Target, RcsF from Celerinatantimonas: MKKTLLVRSVLLTATFLLSACSSQDYQVKSNLDPHNIKEYFKTSGVQVMSPHELLTHNYKVIGTIEGDSCQEKSNQPPADIVHARVDILNKAANRHADAVVFAHCISFPADNVCLSSVSCFAKAVKLLDK

Starting binder, a nanobody: QVQLVESGGGLVQAGGSLRLSCAASRSILSFLFMGWYRQAPGKQRELVADIWKNGITEYADSVKGRFTIARDNAKNTAYLQMNSLKPEDTAVYYCNALELEDDGAQLWGQGTQVTVSS

Predicted structure:
């Protein structure tokens, strides 16, 4: 009787600790080469720049754009940064941006719509010296 | 290694004011922008305000007219003046900056709790 209670307590604590990472900030090492993004997501009129590249231009800030990726069904690929950043580029084009600088991304736990979800942010600008 | 150290959070009644500070361990002129995001329990982290290297500011619609971002380049510090606080402003506030290096390294402060009681 005492041994069964100890085993139950240990298993419960172990399972609780394993599930404690249900929400986490996505730690982004730059896992997308800026050259690869420019090549894969070549959109008319929107250029991806590094922060250093942007400072070689005169520019006006349009604002911050959020892009999203959502895996709705288990037989679909997990949400990822690439799709979230494609969404950014589409939104930036609709706002007539000349360039974006990618910022951070955040992963979210499952909800009643998405089994996995990623949101990314970028700064959108108009270049004044084109 | 660059650090962002936040201060100025706390408990305040609705209609009150708080001023958040974010001190950087190096020149803030090395950032493209710096500012604040906030995250309430069960909600996504959202932009509150930022200030760009060229001095341009941006604000979330929910805080326009109530919050003001500024910086002191000599002290390597950004400030967020939060006036007319509402219970909906209750969140952890995170200082954020983007470095000018080729990779554009993201910097985050430790977060500071702001609690607005009704």
């Amino acid at each position: 009787m005492k041994k069964t209670l100890l085993v139950r307590s240990v298993l419960l604590t172990a399972t609780f600790l394993l599930s404690a990472c249900s929400s986490q900030d996505y730690q982004v090492k730059s896992n997308l080469d800026p050259h690869n993004i420019k090549e894969y997501f070549k959109t008319s009129g929107v250029q991806v720049m590094s922060p250093h590249e942007l400072l070689t231009h005169n520019y006006k800030v349009i604002g911050t754009i959020e892009g999203d990726s959502c895996q709705e069904k288990s037989n679909q690929p997990p949400a990822d940064i690439v799709h979230a950043r494609v969404d950014i580029l589409n939104k930036a084009a609709n706002r007539h941006a000349d360039a974006v600088v990618f910022a951070h991304c955040i992963s979210f736990p499952a909800d009643n719509v998405c089994l996995s979800s990623v949101s990314c942010f970028a700064k959108a600008v108009k270049l004044l010296d084109k | 290694q660059v650090q962002l150290v936040e201060s100025g959070g706390g408990l305040v009644q609705a209609g009150g004011s708080l001023r958040l500070s974010c001190a950087a361990s190096r020149s803030i002129l090395s950032f493209l922008f710096m500012g604040w995001y906030r995250q309430a329990p069960g909600k996504q982290r959202e932009l509150v305000a930022d200030i760009w290297k060229n001095g341009i500011t941006e604000y979330a619609d929910s805080v326009k007219g109530r919050f003001t971002i500024a910086r002191d380049n000599a002290k390597n510090t950004a400030y967020l003046q939060m006036n007319s606080l509402k219970p909906e402003d209750t969140a952890v506030y995170y200082c954020n900056a983007l470095e000018l290096e080729d990779d554009g390294a993201q910097l985050w402060g430790q977060g500071t709790q702001v609690t607005v009681s009704s």

The site spans a target helix carrying Pro51, Leu54 and Leu55, and strands carrying Tyr59, Val61, Thr64, Val101, Ala103, His104 and Lys123. Each chain is numbered sequentially, without antibody numbering. All structures and binding outcomes here are computed, and none is measured. Each variant carries substitutions in the binder and is compared with the parent, the best design so far.

True or false: p.Phe33Ile in CDR1 boosts predicted affinity.

Result: False; predicted affinity stays about level. Isoleucine lies against target Lys123 as phenylalanine does, suggesting that this contact needs no aromatic ring. Binder Tyr37 loses touch with target Phe121. The parent is unchanged.

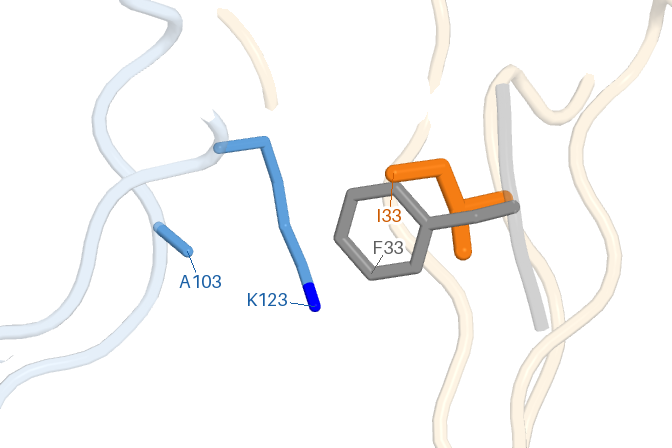
p.Phe33Ile near target Ala103 and Lys123, with the old side chain gray, the new one orange and target residues blue. The close-ups each come from a single predicted structure, whose polar contacts are dashed; only those that persist from model to model count as bonds in the text.

With p.Ile56Asp in CDR2, is the modelled complex more or less stable?

Result: Far more stable in the model. Isoleucine simply rests against target Val61, whereas aspartate keeps that contact and hydrogen-bonds to its backbone. Binder Asn54 also gains a hydrogen bond to the backbone of target Tyr59. Pairing with this strand's polar backbone probably outweighs the contacts that binder Tyr37 and Trp52 lose with target Phe121 and Val125, respectively. This variant becomes the parent.

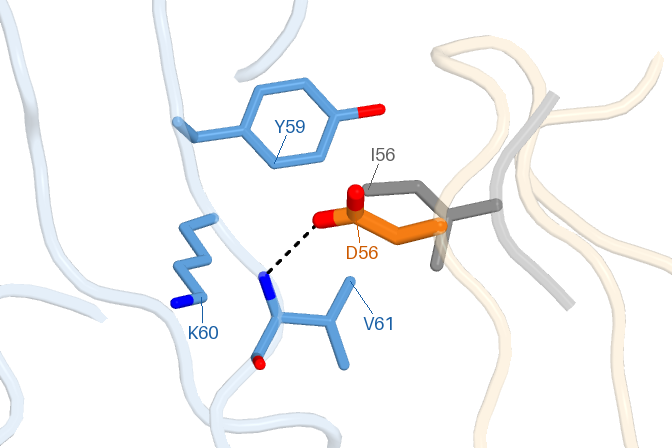
p.Ile56Asp beside target Tyr59, Lys60 and Val61.

Does predicted binding survive p.Asp56Phe intact?

Result: No, it is predicted to weaken. Phenylalanine touches target Lys60 and Val61, the binder shifts, and its Trp52 regains target Val125. The ring cannot replace aspartate's backbone hydrogen bond, which suggests that polarity matters more here than bulk. Asp56 stays.

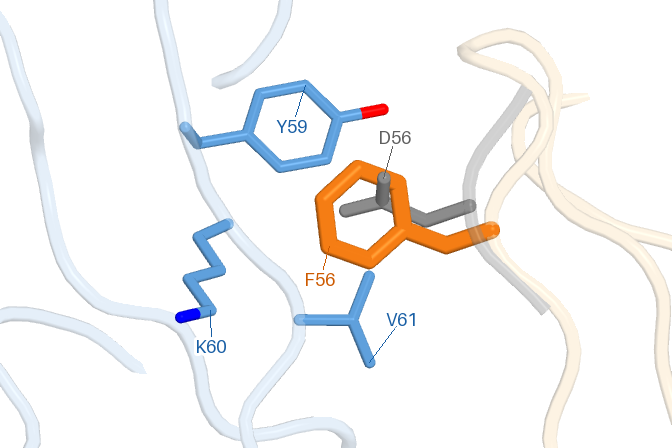
p.Asp56Phe with target Tyr59, Lys60 and Val61.

Is p.Leu98Met in CDR3 tolerated without loss of predicted affinity?

Result: Yes, and predicted affinity even improves. Leucine contacts target Pro51, while methionine also reaches target Val101 and Ala103. Its longer, flexible chain seems to fit the nonpolar patch between helix and strand better. Met98 is carried forward.

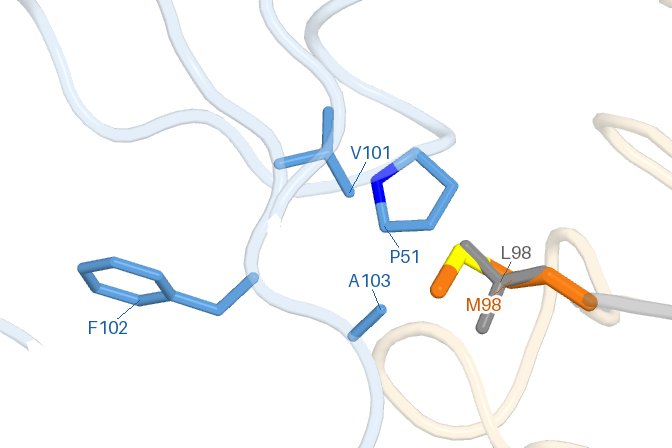
p.Leu98Met among target Pro51, Val101, Phe102 and Ala103.

Is predicted binding lower or higher after p.Asn54Phe in CDR2?

Result: Lower, by prediction. Asparagine both touches target Tyr59 and hydrogen-bonds to its backbone. Phenylalanine gives up both and lies against target Leu55. That contact, and one between binder Trp52 and target Val125, apparently cannot compensate. The parent keeps Asn54.

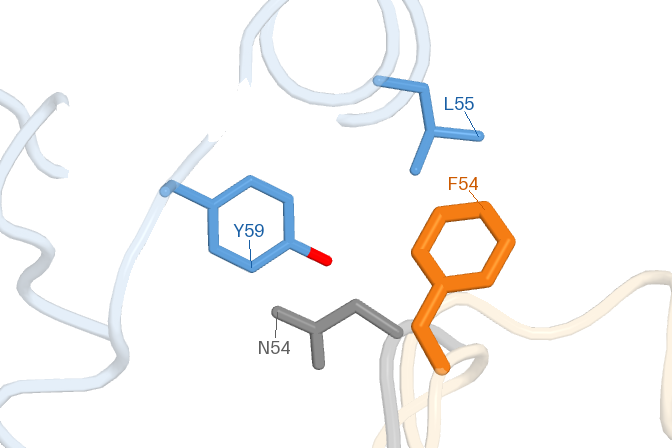
p.Asn54Phe near target Leu55 and Tyr59.

Up, down or flat: how does p.Asn54Leu affect predicted binding?

Result: Predicted binding goes far down. Leucine resembles asparagine in shape and still touches target Tyr59, but its side chain cannot hydrogen-bond. New contacts, binder Trp52 with target Val125 and binder Glu58 with target Thr64, do not rescue it. The missing bond is a likely cause, though the contacts do not explain why leucine fares worse than phenylalanine. Asn54 stays.

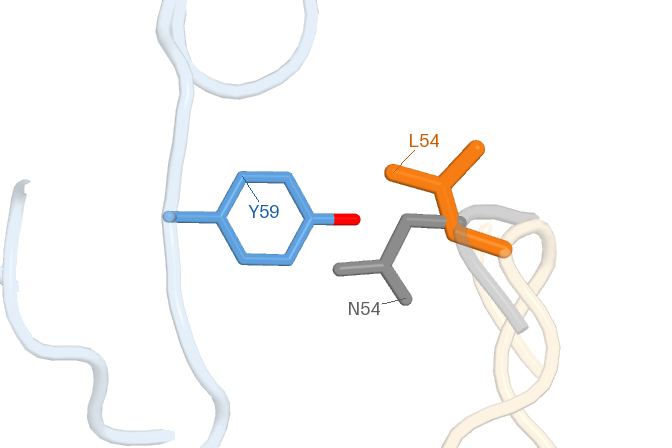
p.Asn54Leu beside target Tyr59.

True or false: p.Leu32Val in CDR1 raises predicted affinity.

Result: False; predicted affinity goes down. In this parent, leucine reaches target Pro51, Leu54 and Val101, and the shorter valine keeps only Pro51. Although binder Leu100 picks up target His52, the hydrophobic patch is probably left underfilled. Leu32 is retained.

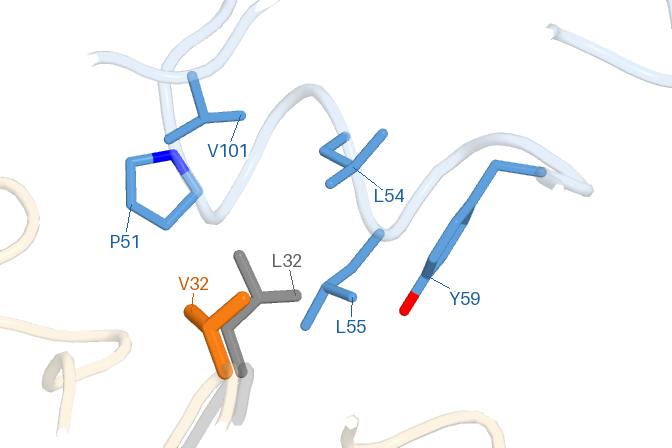
p.Leu32Val with target Pro51, Leu54, Leu55, Tyr59 and Val101.

If p.Asp50Ser and p.Asn54His in CDR2 go in with p.Leu100Lys in CDR3, is the modelled complex more or less stable?

Result: Far less stable in the model, which cannot place the binder reliably. In the parent, binder Asp50 forms a salt bridge with target Lys123, binder Asn54 bonds to target Tyr59, and binder Leu100 covers target Pro51 and Leu55. Removing a charge pair, replacing a bonding amide or putting a charge against a nonpolar surface could each hurt, but their effects cannot be separated. None is kept.

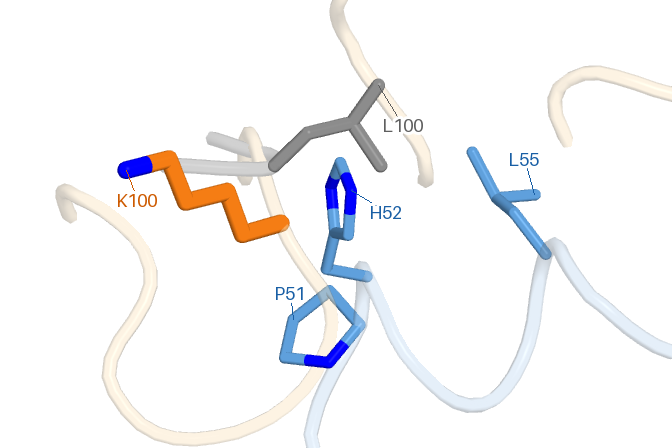
p.Leu100Lys near target Pro51, His52 and Leu55, with the variant laid onto the parent's pose.

Does predicted binding come through p.Leu100Phe intact?

Result: Yes, it is predicted to stay about the same. Phenylalanine covers target Pro51 and Leu55 just as leucine does, so the extra bulk seems to add little. Binder Gln106 gains hydrogen bonds to the backbone of target Ala103 and His104, without evident benefit. The parent stands.

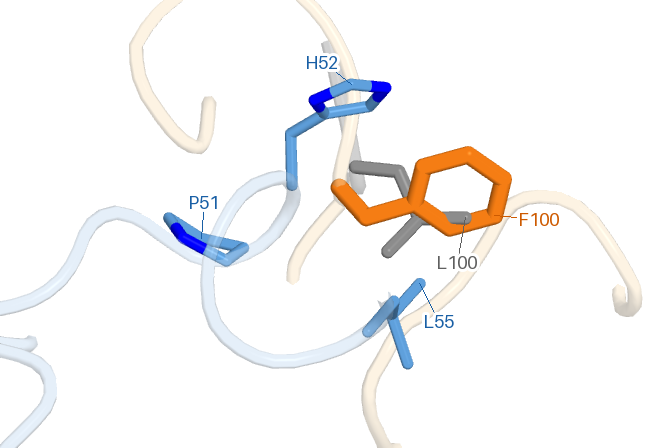
p.Leu100Phe beside target Pro51, His52 and Leu55.

Is p.Leu100Pro tolerated without loss of predicted affinity?

Result: Yes, with predicted affinity essentially unchanged. Proline keeps leucine's contacts with target Pro51 and Leu55 and adds target His52, while binder Gln106 hydrogen-bonds to target His104. The position appears to accept quite different nonpolar shapes. The parent keeps Leu100.

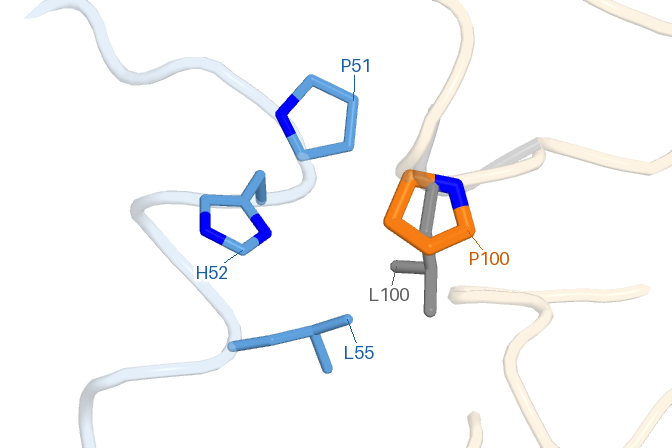
p.Leu100Pro beside target Pro51, His52 and Leu55.

Is predicted binding lower or higher after p.Asn54Gln?

Result: The prediction is lower. Glutamine offers the same amide on a longer arm. It still touches target Tyr59 but loses the backbone hydrogen bond, suggesting that the amide must sit at asparagine's reach. Asn54 stays.

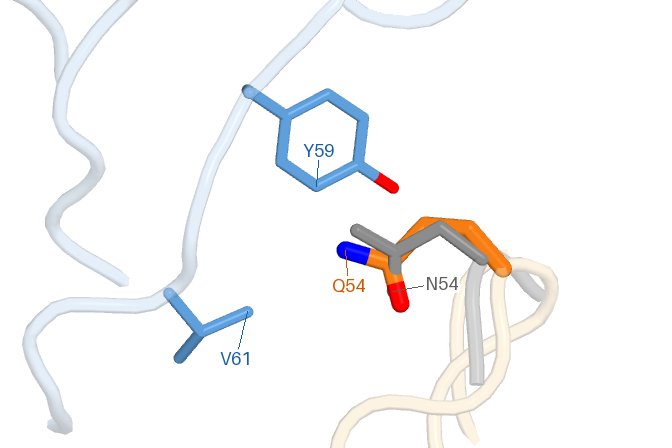
p.Asn54Gln near target Tyr59 and Val61.

Up, down or flat: how do p.Glu99Leu, p.Leu100Val and p.Gln106Glu, together in CDR3, affect predicted binding?

Result: Predicted binding goes up. Binder residue 99 only grazes target Pro51, before and after. Binder Val100 keeps target Leu55 and trades Pro51 for His52. Binder Glu106 retains glutamine's contacts with target Ala103 and His104 and adds hydrogen bonds to the histidine's backbone and side chain. A carboxylate is a good acceptor and may help, but no substitution can be credited alone, and similar bonds from Gln106 bring no predicted gain in earlier variants. All three enter the parent.

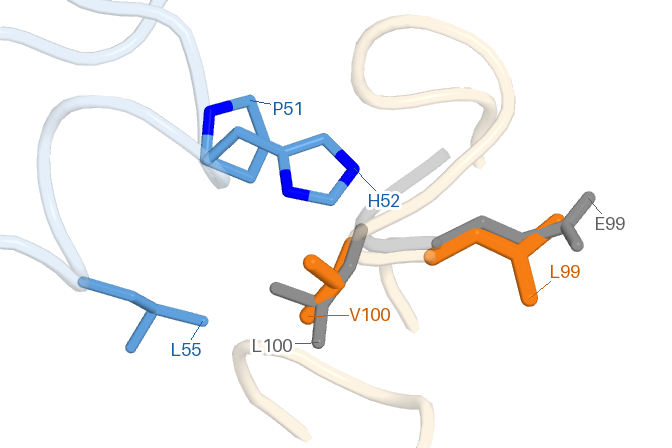
p.Leu100Val and p.Glu99Leu near target Pro51, His52 and Leu55.

True or false: p.Leu32Tyr in CDR1, with p.Asn54Ala and p.Glu58Leu in CDR2, boosts predicted affinity.

Result: False; predicted affinity drops sharply, and no dependable binding arrangement emerges. Tyrosine might crowd the patch that leucine fills, and alanine lacks the amide that bonds to target Tyr59. In the parent, binder Glu58 touches target Gly63, hydrogen-bonds to the backbone and side chain of target Thr64, and forms a salt bridge with target Lys123. A leucine side chain can supply none of those polar links. The blame cannot be divided, and the parent stands.

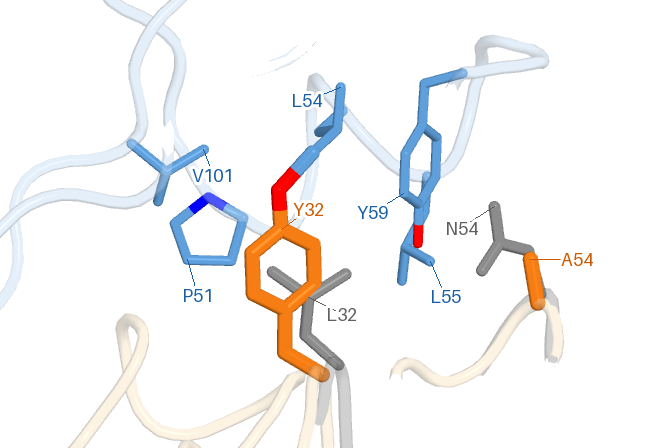
p.Leu32Tyr and p.Asn54Ala with target Pro51, Leu54, Leu55, Tyr59 and Val101.

With p.Phe33Trp, is the modelled complex more or less stable?

Result: About equally stable in the model. Tryptophan keeps target Lys123 and extends to target Val101 and Ala103, but binder Met98 loses those same residues. One side chain seems merely to take over from another. Binder Glu58 also gains contact with target Val61. Phe33 stays.

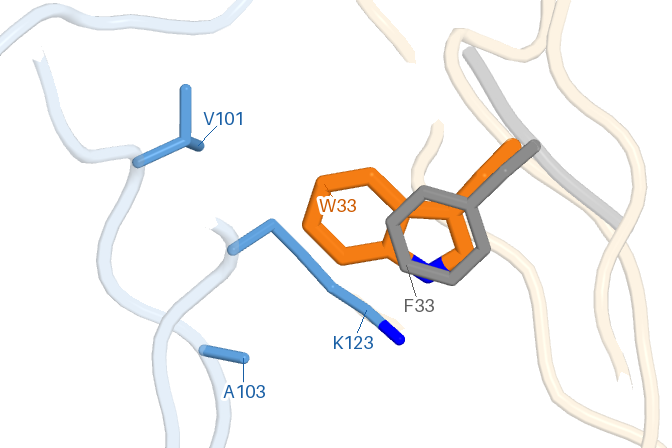
p.Phe33Trp with target Val101, Ala103 and Lys123.

Does predicted binding survive p.Trp52Gln in CDR2 intact?

Result: No, it is predicted to weaken greatly. Tryptophan spans target Tyr59, Val61, Lys123 and Val125, whereas glutamine touches only Val61. Binder Leu32 also loses target Leu54, and binder Met98 loses target Val101, though binder Glu58 gains packing against target Thr64. The broad ring probably both covers the strands and helps seat the other loops. Trp52 is retained.

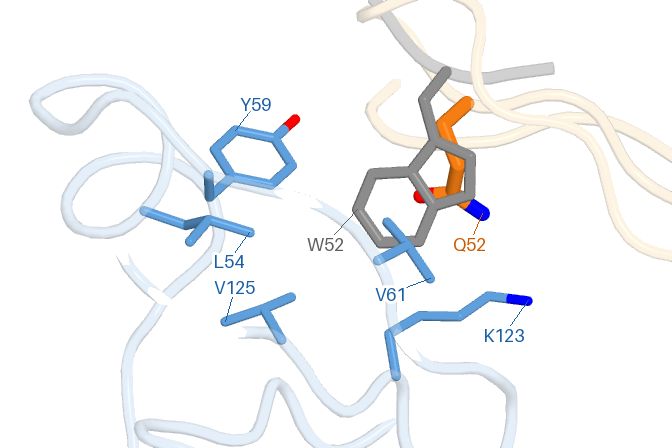
p.Trp52Gln among target Leu54, Tyr59, Val61, Lys123 and Val125.

Is p.Phe33Leu tolerated without loss of predicted affinity?

Result: Yes, predicted affinity is about the same. Leucine takes phenylalanine's place against target Lys123, again suggesting that various hydrophobic side chains will do. Binder Tyr37 gains a hydrogen bond to that lysine and binder Glu58 packs against target Thr64, while binder Leu32 loses target Val101. The parent is unchanged.

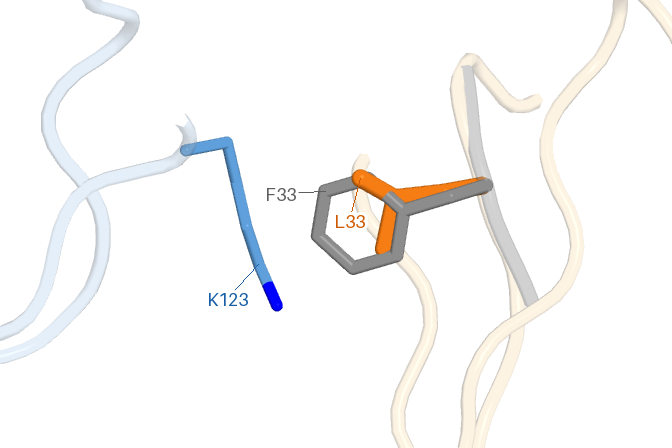
p.Phe33Leu beside target Lys123.

Is predicted binding lower or higher after p.Leu32Ile, p.Phe33Trp and p.Asn54Leu together?

Result: Lower, by prediction. Binder Ile32 holds target Pro51, Leu54 and Leu55 but loses Val101, which binder Trp33 gains and binder Met98 gives up. Binder Glu58 picks up target Val61. The leucine at binder position 54 touches target Tyr59 without the hydrogen bond. It is the likeliest cause, since alone it sharply lowers predicted binding in an earlier parent and Trp33 alone is neutral, but Ile32 may contribute. None is kept.

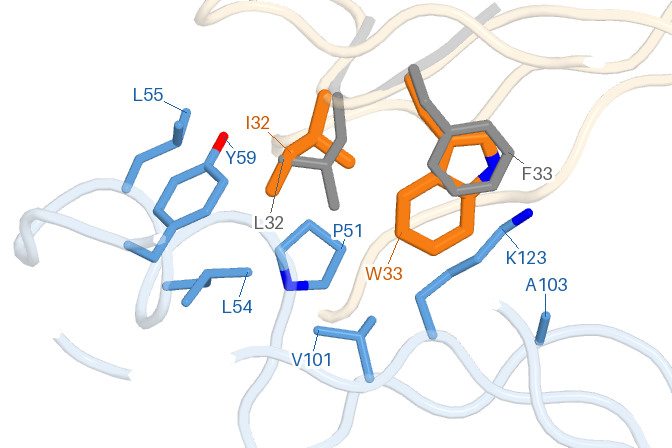
p.Leu32Ile and p.Phe33Trp with target Pro51, Leu54, Leu55, Tyr59, Val101, Ala103 and Lys123.

The best design overall carries p.Ile56Asp, p.Leu98Met, p.Glu99Leu, p.Leu100Val and p.Gln106Glu. It is predicted to bind far better than the start, with a confidently modelled interface.

Final binder: QVQLVESGGGLVQAGGSLRLSCAASRSILSFLFMGWYRQAPGKQRELVADIWKNGDTEYADSVKGRFTIARDNAKNTAYLQMNSLKPEDTAVYYCNAMLVEDDGAELWGQGTQVTVSS

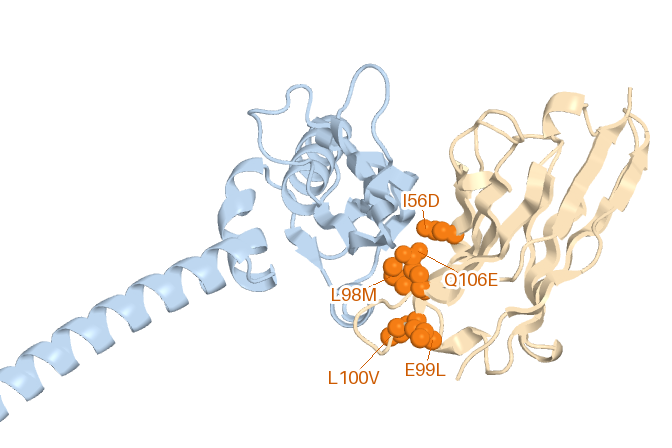
The final complex, with the target pale blue, the binder pale orange and side chains that differ from the start as orange spheres.

The predictions favor short polar side chains along the target's Tyr59 to Val61 strand: binder Asn54 and Asp56, each hydrogen-bonded to its backbone. They also favor nonpolar side chains with enough reach, namely binder Trp52 across the strands and binder Leu32 and Met98 around target Pro51 and Val101. Binder Asp50 and Glu58 pair with target Lys123, and binder Glu106 bonds to target His104, although these acids are tested only in combinations. Binder positions 33 and 100 accept varied nonpolar residues, with no predicted gain from bulk alone. The changes to avoid, by these predictions, are hydrophobic replacements at binder positions 54 and 56, a longer amide at 54, a shorter side chain at 32, and a smaller polar residue in place of Trp52.